User: The target is an HTH AraC/XylS-type domain-containing protein from Planctomycetota: MYDLPKIFMDSDNNHITDIVVARALEYIRSNVRKPIQVSEIAEFVSVSRRELERRFKKTLQSSIHQEIKIARVHLIKRMLLETPDSVSEIAVKLGFLENHIARYFRDVEGISPVEYRRKNLCAV

The starting design is an 89-residue minibinder: QPPLGISKEQFLFMYRNLDYMPPKEREDAKREMEEMIRNLRNHPEFRRLSPEEQLQIEEVHLVLYRVLFGGGDSPFLRELARRIRRRRQ

This is the structural model for those sequences.
Amino acid sequence: MYDLPKIFMDSDNNHITDIVVARALEYIRSNVRKPIQVSEIAEFVSVSRRELERRFKKTLQSSIHQEIKIARVHLIKRMLLETPDSVSEIAVKLGFLENHIARYFRDVEGISPVEYRRKNLCAV
Amino acid sequence: QPPLGISKEQFLFMYRNLDYMPPKEREDAKREMEEMIRNLRNHPEFRRLSPEEQLQIEEVHLVLYRVLFGGGDSPFLRELARRIRRRRQ
């Protein structure tokens, strides 16, 4: 990988210039329906796990695990609003252990999945 | 002056919010990003770059566009990929 142009380097914080990070985000979005291990992302982009974490911290000021969680919570939100599935059914479909999805969701959204659905369907 | 590519802030906003946008806003965002990518090659700062540097910038934008809008048939994505392949020859 060769160095990016000076104009992008002068505004690194203003642009995503690391193709490894961009490809990792692509992998996450494409595989969001199942649990994602950091090692499979690292393999896909052909770098070590440590190197991938370094690039995420540099580019996004975030960890890979946090970005995976945000993406999967986003999918849970869509399923809560677009399907009649119960929280338990969503958990099974997305590969969560039964009681883990609510805490997982709350860590990102600050409220439970049931409460999120109630608030947003009532607004219709 | 016109922006040289998509900002990190713009990309992350879309990455996190695109699925909540009304279809019209989503289509408008798609067209805006396509126009921005097309305008890269006309930007004075881009034109001063080496062919290799230009390729790097275009490849990153190809991937970022695919992340947001690559869930179906995309004539724009195919055209951009073809242009990048041709420049590598």

Where does it sit?

Advisor: Binder helices 1 and 4 cover a hydrophobic patch that includes target Ile16, Ile19, Ala22 and Leu25, with salt bridges to target Glu26, Arg29, Glu67 and Arg78. All structures and outcomes here are computed rather than measured, and real binding may differ.

User: The first mutant has Lys8Arg and Glu45Arg. Lys8 hydrogen-bonds to target Asn13, Asn14, Thr59 and Gln61, while Glu45 grazes target Ile7. What happens?

Advisor: Predicted binding is unchanged, so the start remains the reference, the design on which edits are made. In a shifted pose, Arg8 loses the bond to target Thr59 but lies against Leu60 and Gln61, and Arg45 meets target Phe8. The gains may offset the losses.

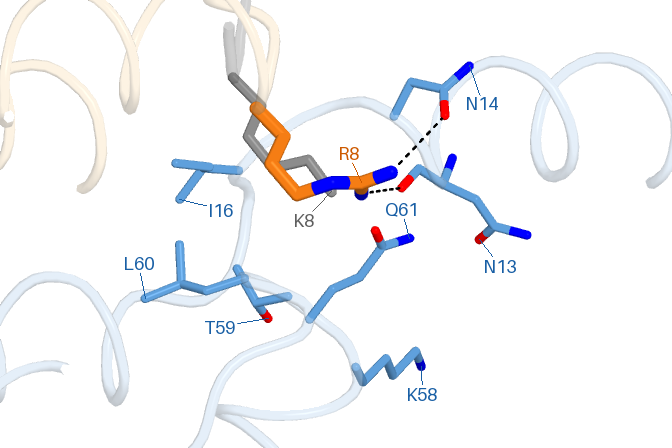
Lys8Arg near target Asn13, Asn14, Leu60 and Gln61, with the old side chain gray, the new one orange and target residues blue. Dashes in these pictures mark polar contacts in a single prediction; a bond that most other predictions lack is treated as absent in the text.

User: What about Tyr20Phe, Glu45Arg and His61Gln? Tyr20 brushes target His74 and Lys77, Glu45 grazes target Ile7, and His61 has no stable contact.

Advisor: This mutant ranks better and becomes the reference. The pose shifts, and Phe20 rests against target His74, Lys77 and Arg78. Arg45 only skims target Ser11, and Gln61 finds no partner. Losing the hydroxyl may let the ring settle against the nonpolar parts of those side chains, though that edit is not isolated.

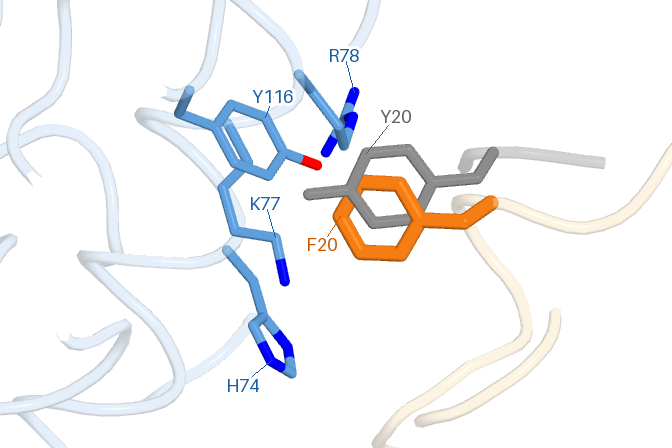
Tyr20Phe beside target His74, Lys77 and Arg78.

User: And Lys8Ala with Phe20Tyr? Lys8 lies along target His15 and Ile16 and bonds to the Thr59 backbone; Phe20 covers target His74, Lys77 and Arg78.

Advisor: Predicted binding is reduced. Ala8 keeps a backbone bond with target Asn14 but cannot reach Thr59, and Tyr20 retains only target Lys77. Either loss could be responsible.

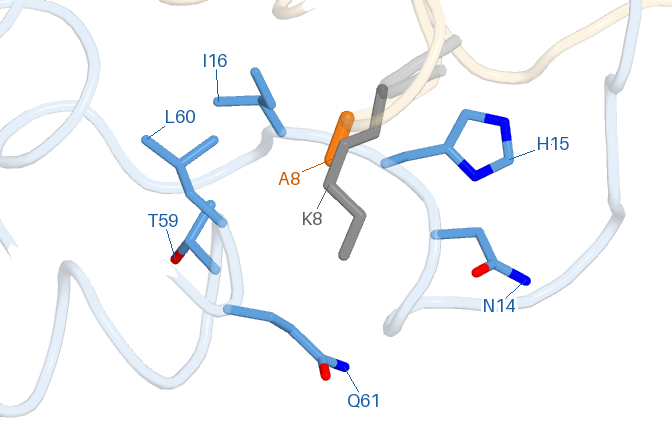
Lys8Ala near target Asn14, His15, Ile16 and Thr59.

User: How do Gln10Met, Phe13Ile and Arg45Asp fare? The old residues touch target Pro5, Leu4 and, faintly, Ser11, respectively.

Advisor: They are predicted to be tolerated, and the reference stays. Met10 and Ile13 lose those contacts, while Asp45 meets target Ile7. Contacts with the target's N-terminal end seem to matter little.

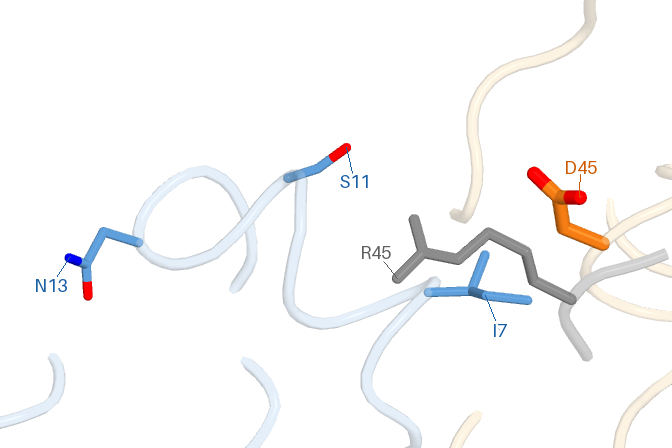
Arg45Asp near target Ile7, Ser11 and Asn13.

User: What of Leu4Tyr and Glu59Lys? Binder Leu4 just reaches target His15, and Glu59 brushes target Ile19.

Advisor: The mutant ranks about the same and is not kept. Tyr4 makes a backbone hydrogen bond to target His15, and Lys59 leans on target Ile19. A backbone bond needs no particular side chain, so the ring may add little.

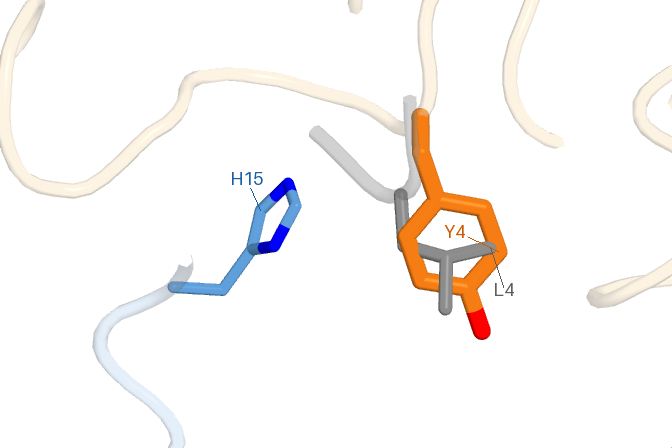
Leu4Tyr beside target His15, with the old binder overlaid on the new pose.

User: Consider Tyr15Met, Arg16Leu and Leu64Val. Tyr15 contacts target Leu25 and Arg29, Arg16 forms a salt bridge with target Glu67, and Leu64 sits on target Ile16 and Ala22.

Advisor: Together they are computed to be strongly unfavorable. Met15 keeps both partners, but Leu16 cannot form the salt bridge, and the shorter Val64 loses target Ala22. The pose shifts, and binder Phe20 leaves target His74 and Lys77. Lost charge pairing and looser packing may both contribute.

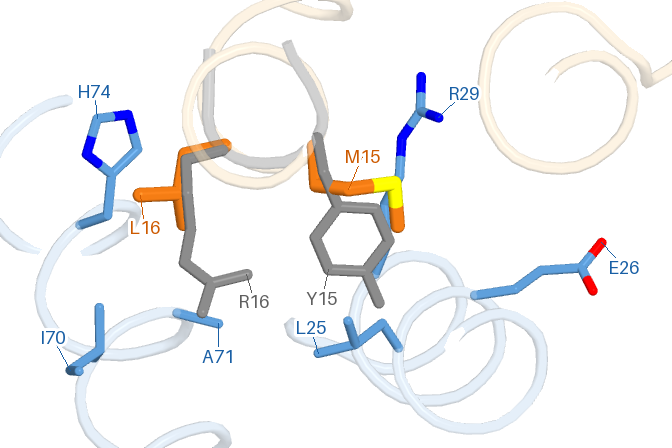
Tyr15Met and Arg16Leu near target Leu25, Arg29, Ala71 and His74, with the old binder overlaid on the new pose.

User: What about Lys8Ile, Phe13Leu and Phe20Leu? Lys8 bonds to the target's Thr59 backbone, Phe13 touches target Leu4, and Phe20 covers target His74, Lys77 and Arg78.

Advisor: This one ranks worse. Ile8 has no side-chain donor for target Thr59, Leu13 makes no lasting contact, and Leu20 misses target Arg78. A new salt bridge from binder Glu59 to target Arg23 apparently fails to compensate.

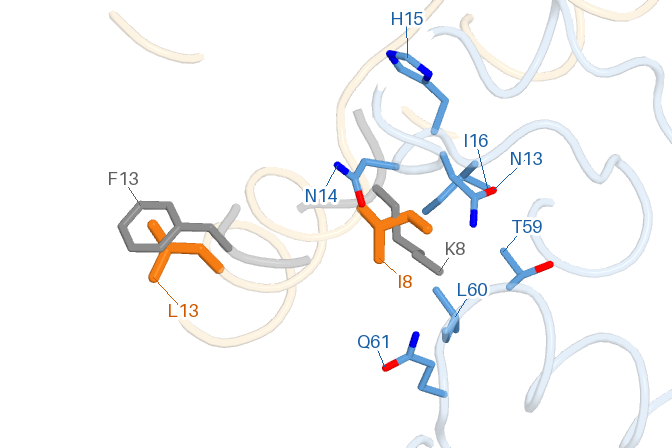
Lys8Ile and Phe13Leu, shown with target Asn14, His15, Ile16 and Thr59.

User: And Pro3Arg, Asp19Asn and Val60Gln? Pro3 skims target Asp10, Asp19 pairs with target Arg29 and Arg78, and Val60 rests on target Thr17 and Ile19.

Advisor: Predicted binding is greatly reduced. The binder cannot be placed reliably, so its new contacts are unknown. Plausible causes are removing the negative charge between two arginines and putting a longer, polar side chain against target Ile19.

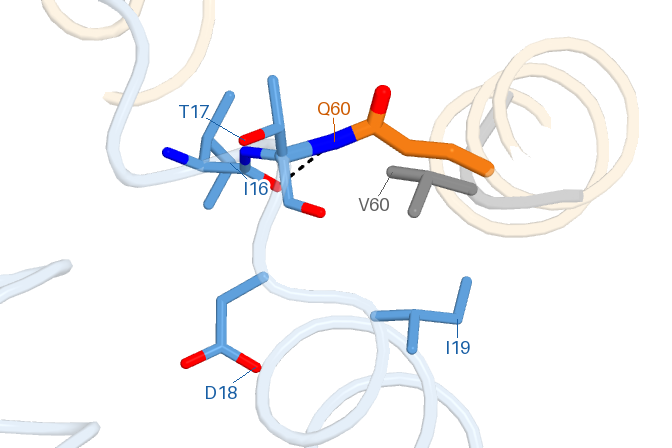
Val60Gln, shown with target Ile16, Thr17, Asp18 and Ile19.

User: How about Phe20His with Ala29Arg? Phe20 lies on target His74, Lys77 and Arg78, while binder Ala29 has no regular partner.

Advisor: The pair is computed to be unfavorable. In a shifted pose, His20 holds only target Lys77, and binder Arg29 gains no stable contact. A smaller, more polar ring probably suits this patch less well.

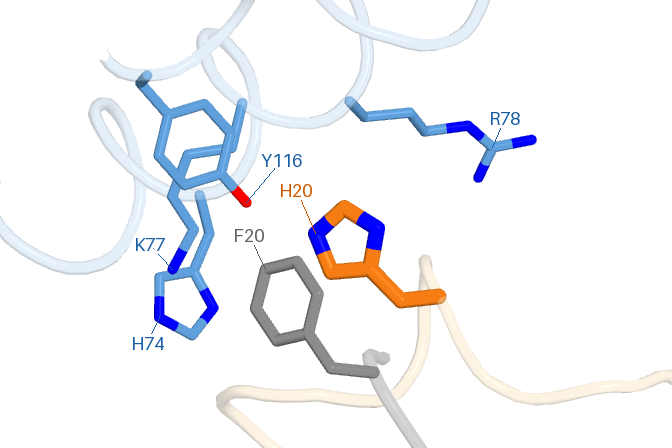
Phe20His beside target His74, Lys77 and Arg78.

User: What do Lys8His and Leu12Asp do? Lys8 contacts target Asn14, His15, Ile16 and Thr59, and Leu12 sits against target Leu60.

Advisor: They are predicted to be damaging. His8 turns to target Leu60, Asp12 disengages, and binder Arg16 loses its salt bridge with target Glu67. A carboxylate is likely a poor neighbor for leucine, though the histidine may share the blame.

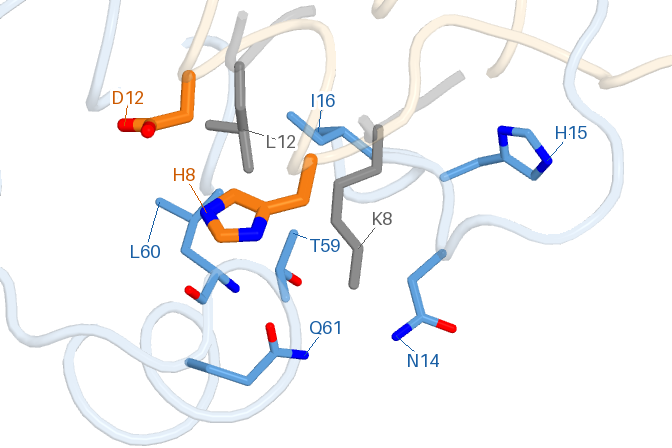
Lys8His and Leu12Asp near target Asn14, Thr59 and Leu60.

User: Take Tyr15Leu and Arg87Leu. Tyr15 lies against target Leu25 and Arg29, and Arg87, in helix 5, has no consistent contact.

Advisor: Predicted binding is improved, making this the reference. Leu15 only brushes target Arg29 and His74, but the pose shifts and binder Asp19 gains a hydrogen bond to target His74. The smaller residue may let helix 1 seat better, though neither new side chain's own contacts explain the gain.

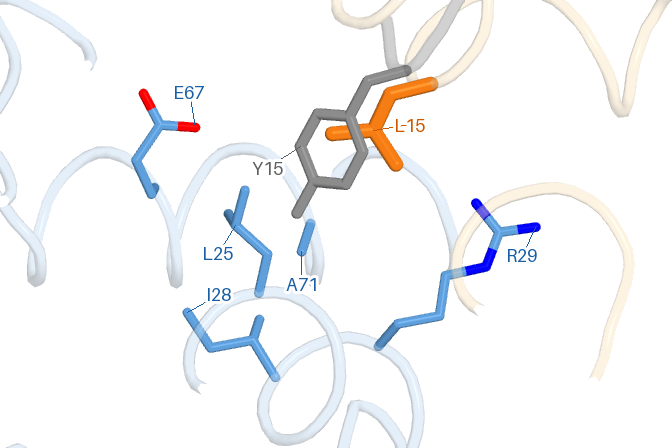
Tyr15Leu near target Leu25, Ile28 and Arg29.

User: What about Lys8Arg with His43Asn? Lys8 now bonds to target Asn14, Thr59 and Gln61 and touches His15 and Ile16; binder His43 is a loop residue without a stable partner.

Advisor: The effect is computed to be neutral, and the reference holds. In a shifted pose, Arg8 keeps the bond to target Thr59 and meets Leu60, while Asn43 stays unengaged. One long, basic side chain seems able to replace the other.

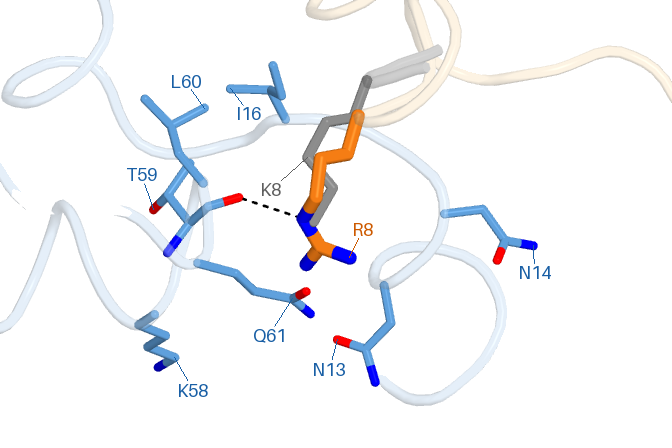
Lys8Arg near target Asn14, Thr59 and Leu60.

User: And Leu49Phe with Leu64Tyr? Leu49 has no lasting contact in the reference, and Leu64 sits on target Ile16 and Ala22.

Advisor: The mutant ranks far worse. Phe49 grazes target Met9, and Tyr64 keeps both partners while adding a bond to the target's Asp18 backbone. However, the pose shifts, binder Lys8 loses target His15 and Thr59, and binder Val63 loses target Arg23. The bulky tyrosine may pry the interface apart.

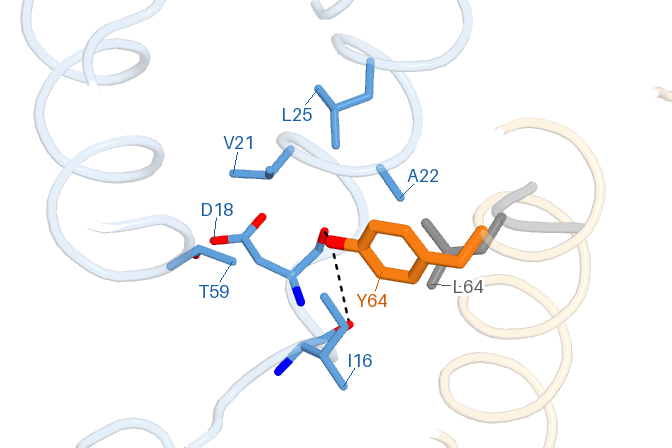
Leu64Tyr among target Ile16, Asp18 and Ala22.

User: How do Lys8Arg, Leu62Met and Val63Ile fare? Lys8 bonds to target Asn14, Thr59 and Gln61, Leu62 has no regular partner, and Val63 touches target Ala22, Arg23 and Glu26.

Advisor: Predicted binding is unchanged, so they are not carried forward. Arg8 still bonds to target Asn14 and Thr59, Met62 stays unengaged, and Ile63 keeps valine's partners. As the pose shifts, added packing on target Ile19 may balance the lost salt bridge between binder Asp19 and target Arg29.

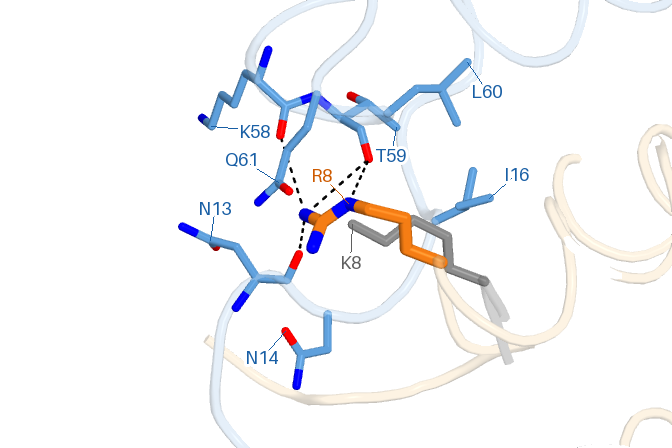
Lys8Arg beside target Asn14, Thr59, Leu60 and Gln61.

User: What of Ser7Leu, Leu64Trp and Val67Thr? Ser7 skims target Asn14 and His15, and Leu64 contacts target Ile16 and Ala22. Val67 touches target Glu26 and bonds through its backbone to target Arg29.

Advisor: These are predicted to be severely damaging, and no reliable pose emerges. Tryptophan may be too large for the space, and threonine adds polarity at a packing position, but the effects cannot be separated.

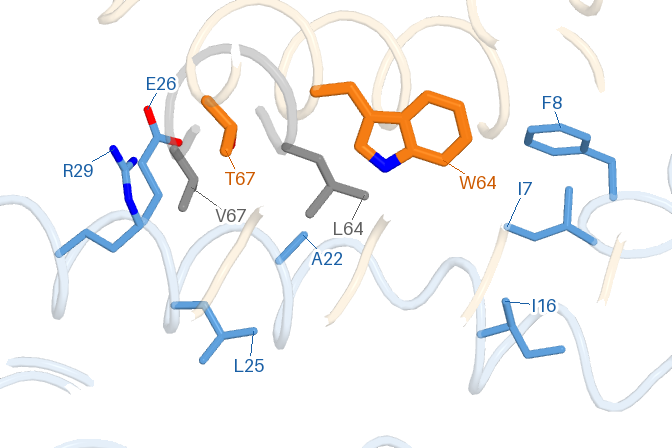
Val67Thr and Leu64Trp, shown with target Ile16, Ala22, Glu26 and Arg29.

User: And Phe20Tyr, Arg45Glu and Val63Leu? Phe20 now covers target His74, Lys77, Arg78 and Leu81. Arg45 brushes target Lys6 and Ile7, and Val63 touches target Ala22, Arg23 and Glu26.

Advisor: The combination ranks worse. Tyr20 trades its packing for a hydrogen bond to target Glu109, and Glu45 loses contact. Leu63 adds target Ile19, but binder Leu64 loses target Ala22, and binder Asp19 loses its bridge to target Arg29. Poorer packing at position 20 is a likely contributor, as in the other mutants that replace Phe20.

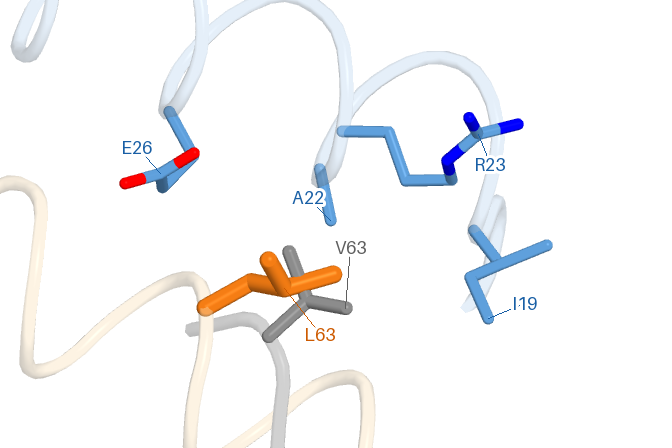
Val63Leu among target Ile19, Ala22, Arg23 and Glu26.

User: Which design is best overall?

Advisor: The one carrying Tyr15Leu, Tyr20Phe, Glu45Arg, His61Gln and Arg87Leu ranks far better than the start and has a confidently predicted interface: QPPLGISKEQFLFMLRNLDFMPPKEREDAKREMEEMIRNLRNHPRFRRLSPEEQLQIEEVQLVLYRVLFGGGDSPFLRELARRIRRLRQ

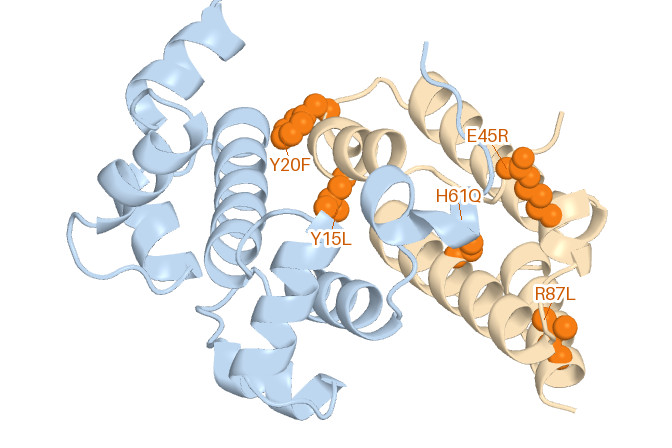
The final complex, with the target pale blue, the binder pale orange and side chains that differ from the start as orange spheres.

User: What does this target want from a binder?

Advisor: Since the edits come in groups, each preference is an inference. On binder helix 1, the predictions favor Phe20 against target His74, Lys77, Arg78 and Leu81, Asp19 between target Arg29 and Arg78, and Arg16 opposite target Glu67. They also favor lysine or arginine at position 8, a hydrophobic Leu12 against target Leu60, and leucine at 15.

On helix 4, they favor compact hydrophobic residues: Val60 on target Thr17 and Ile19, valine or isoleucine at 63, Leu64 on target Ile16 and Ala22, and Val67 against target Glu26.

They disfavor mutants that put tyrosine, histidine or leucine at 20, shrink or enlarge Leu64, remove the charge at 16 or 19, or place polar residues at 12, 60 or 67.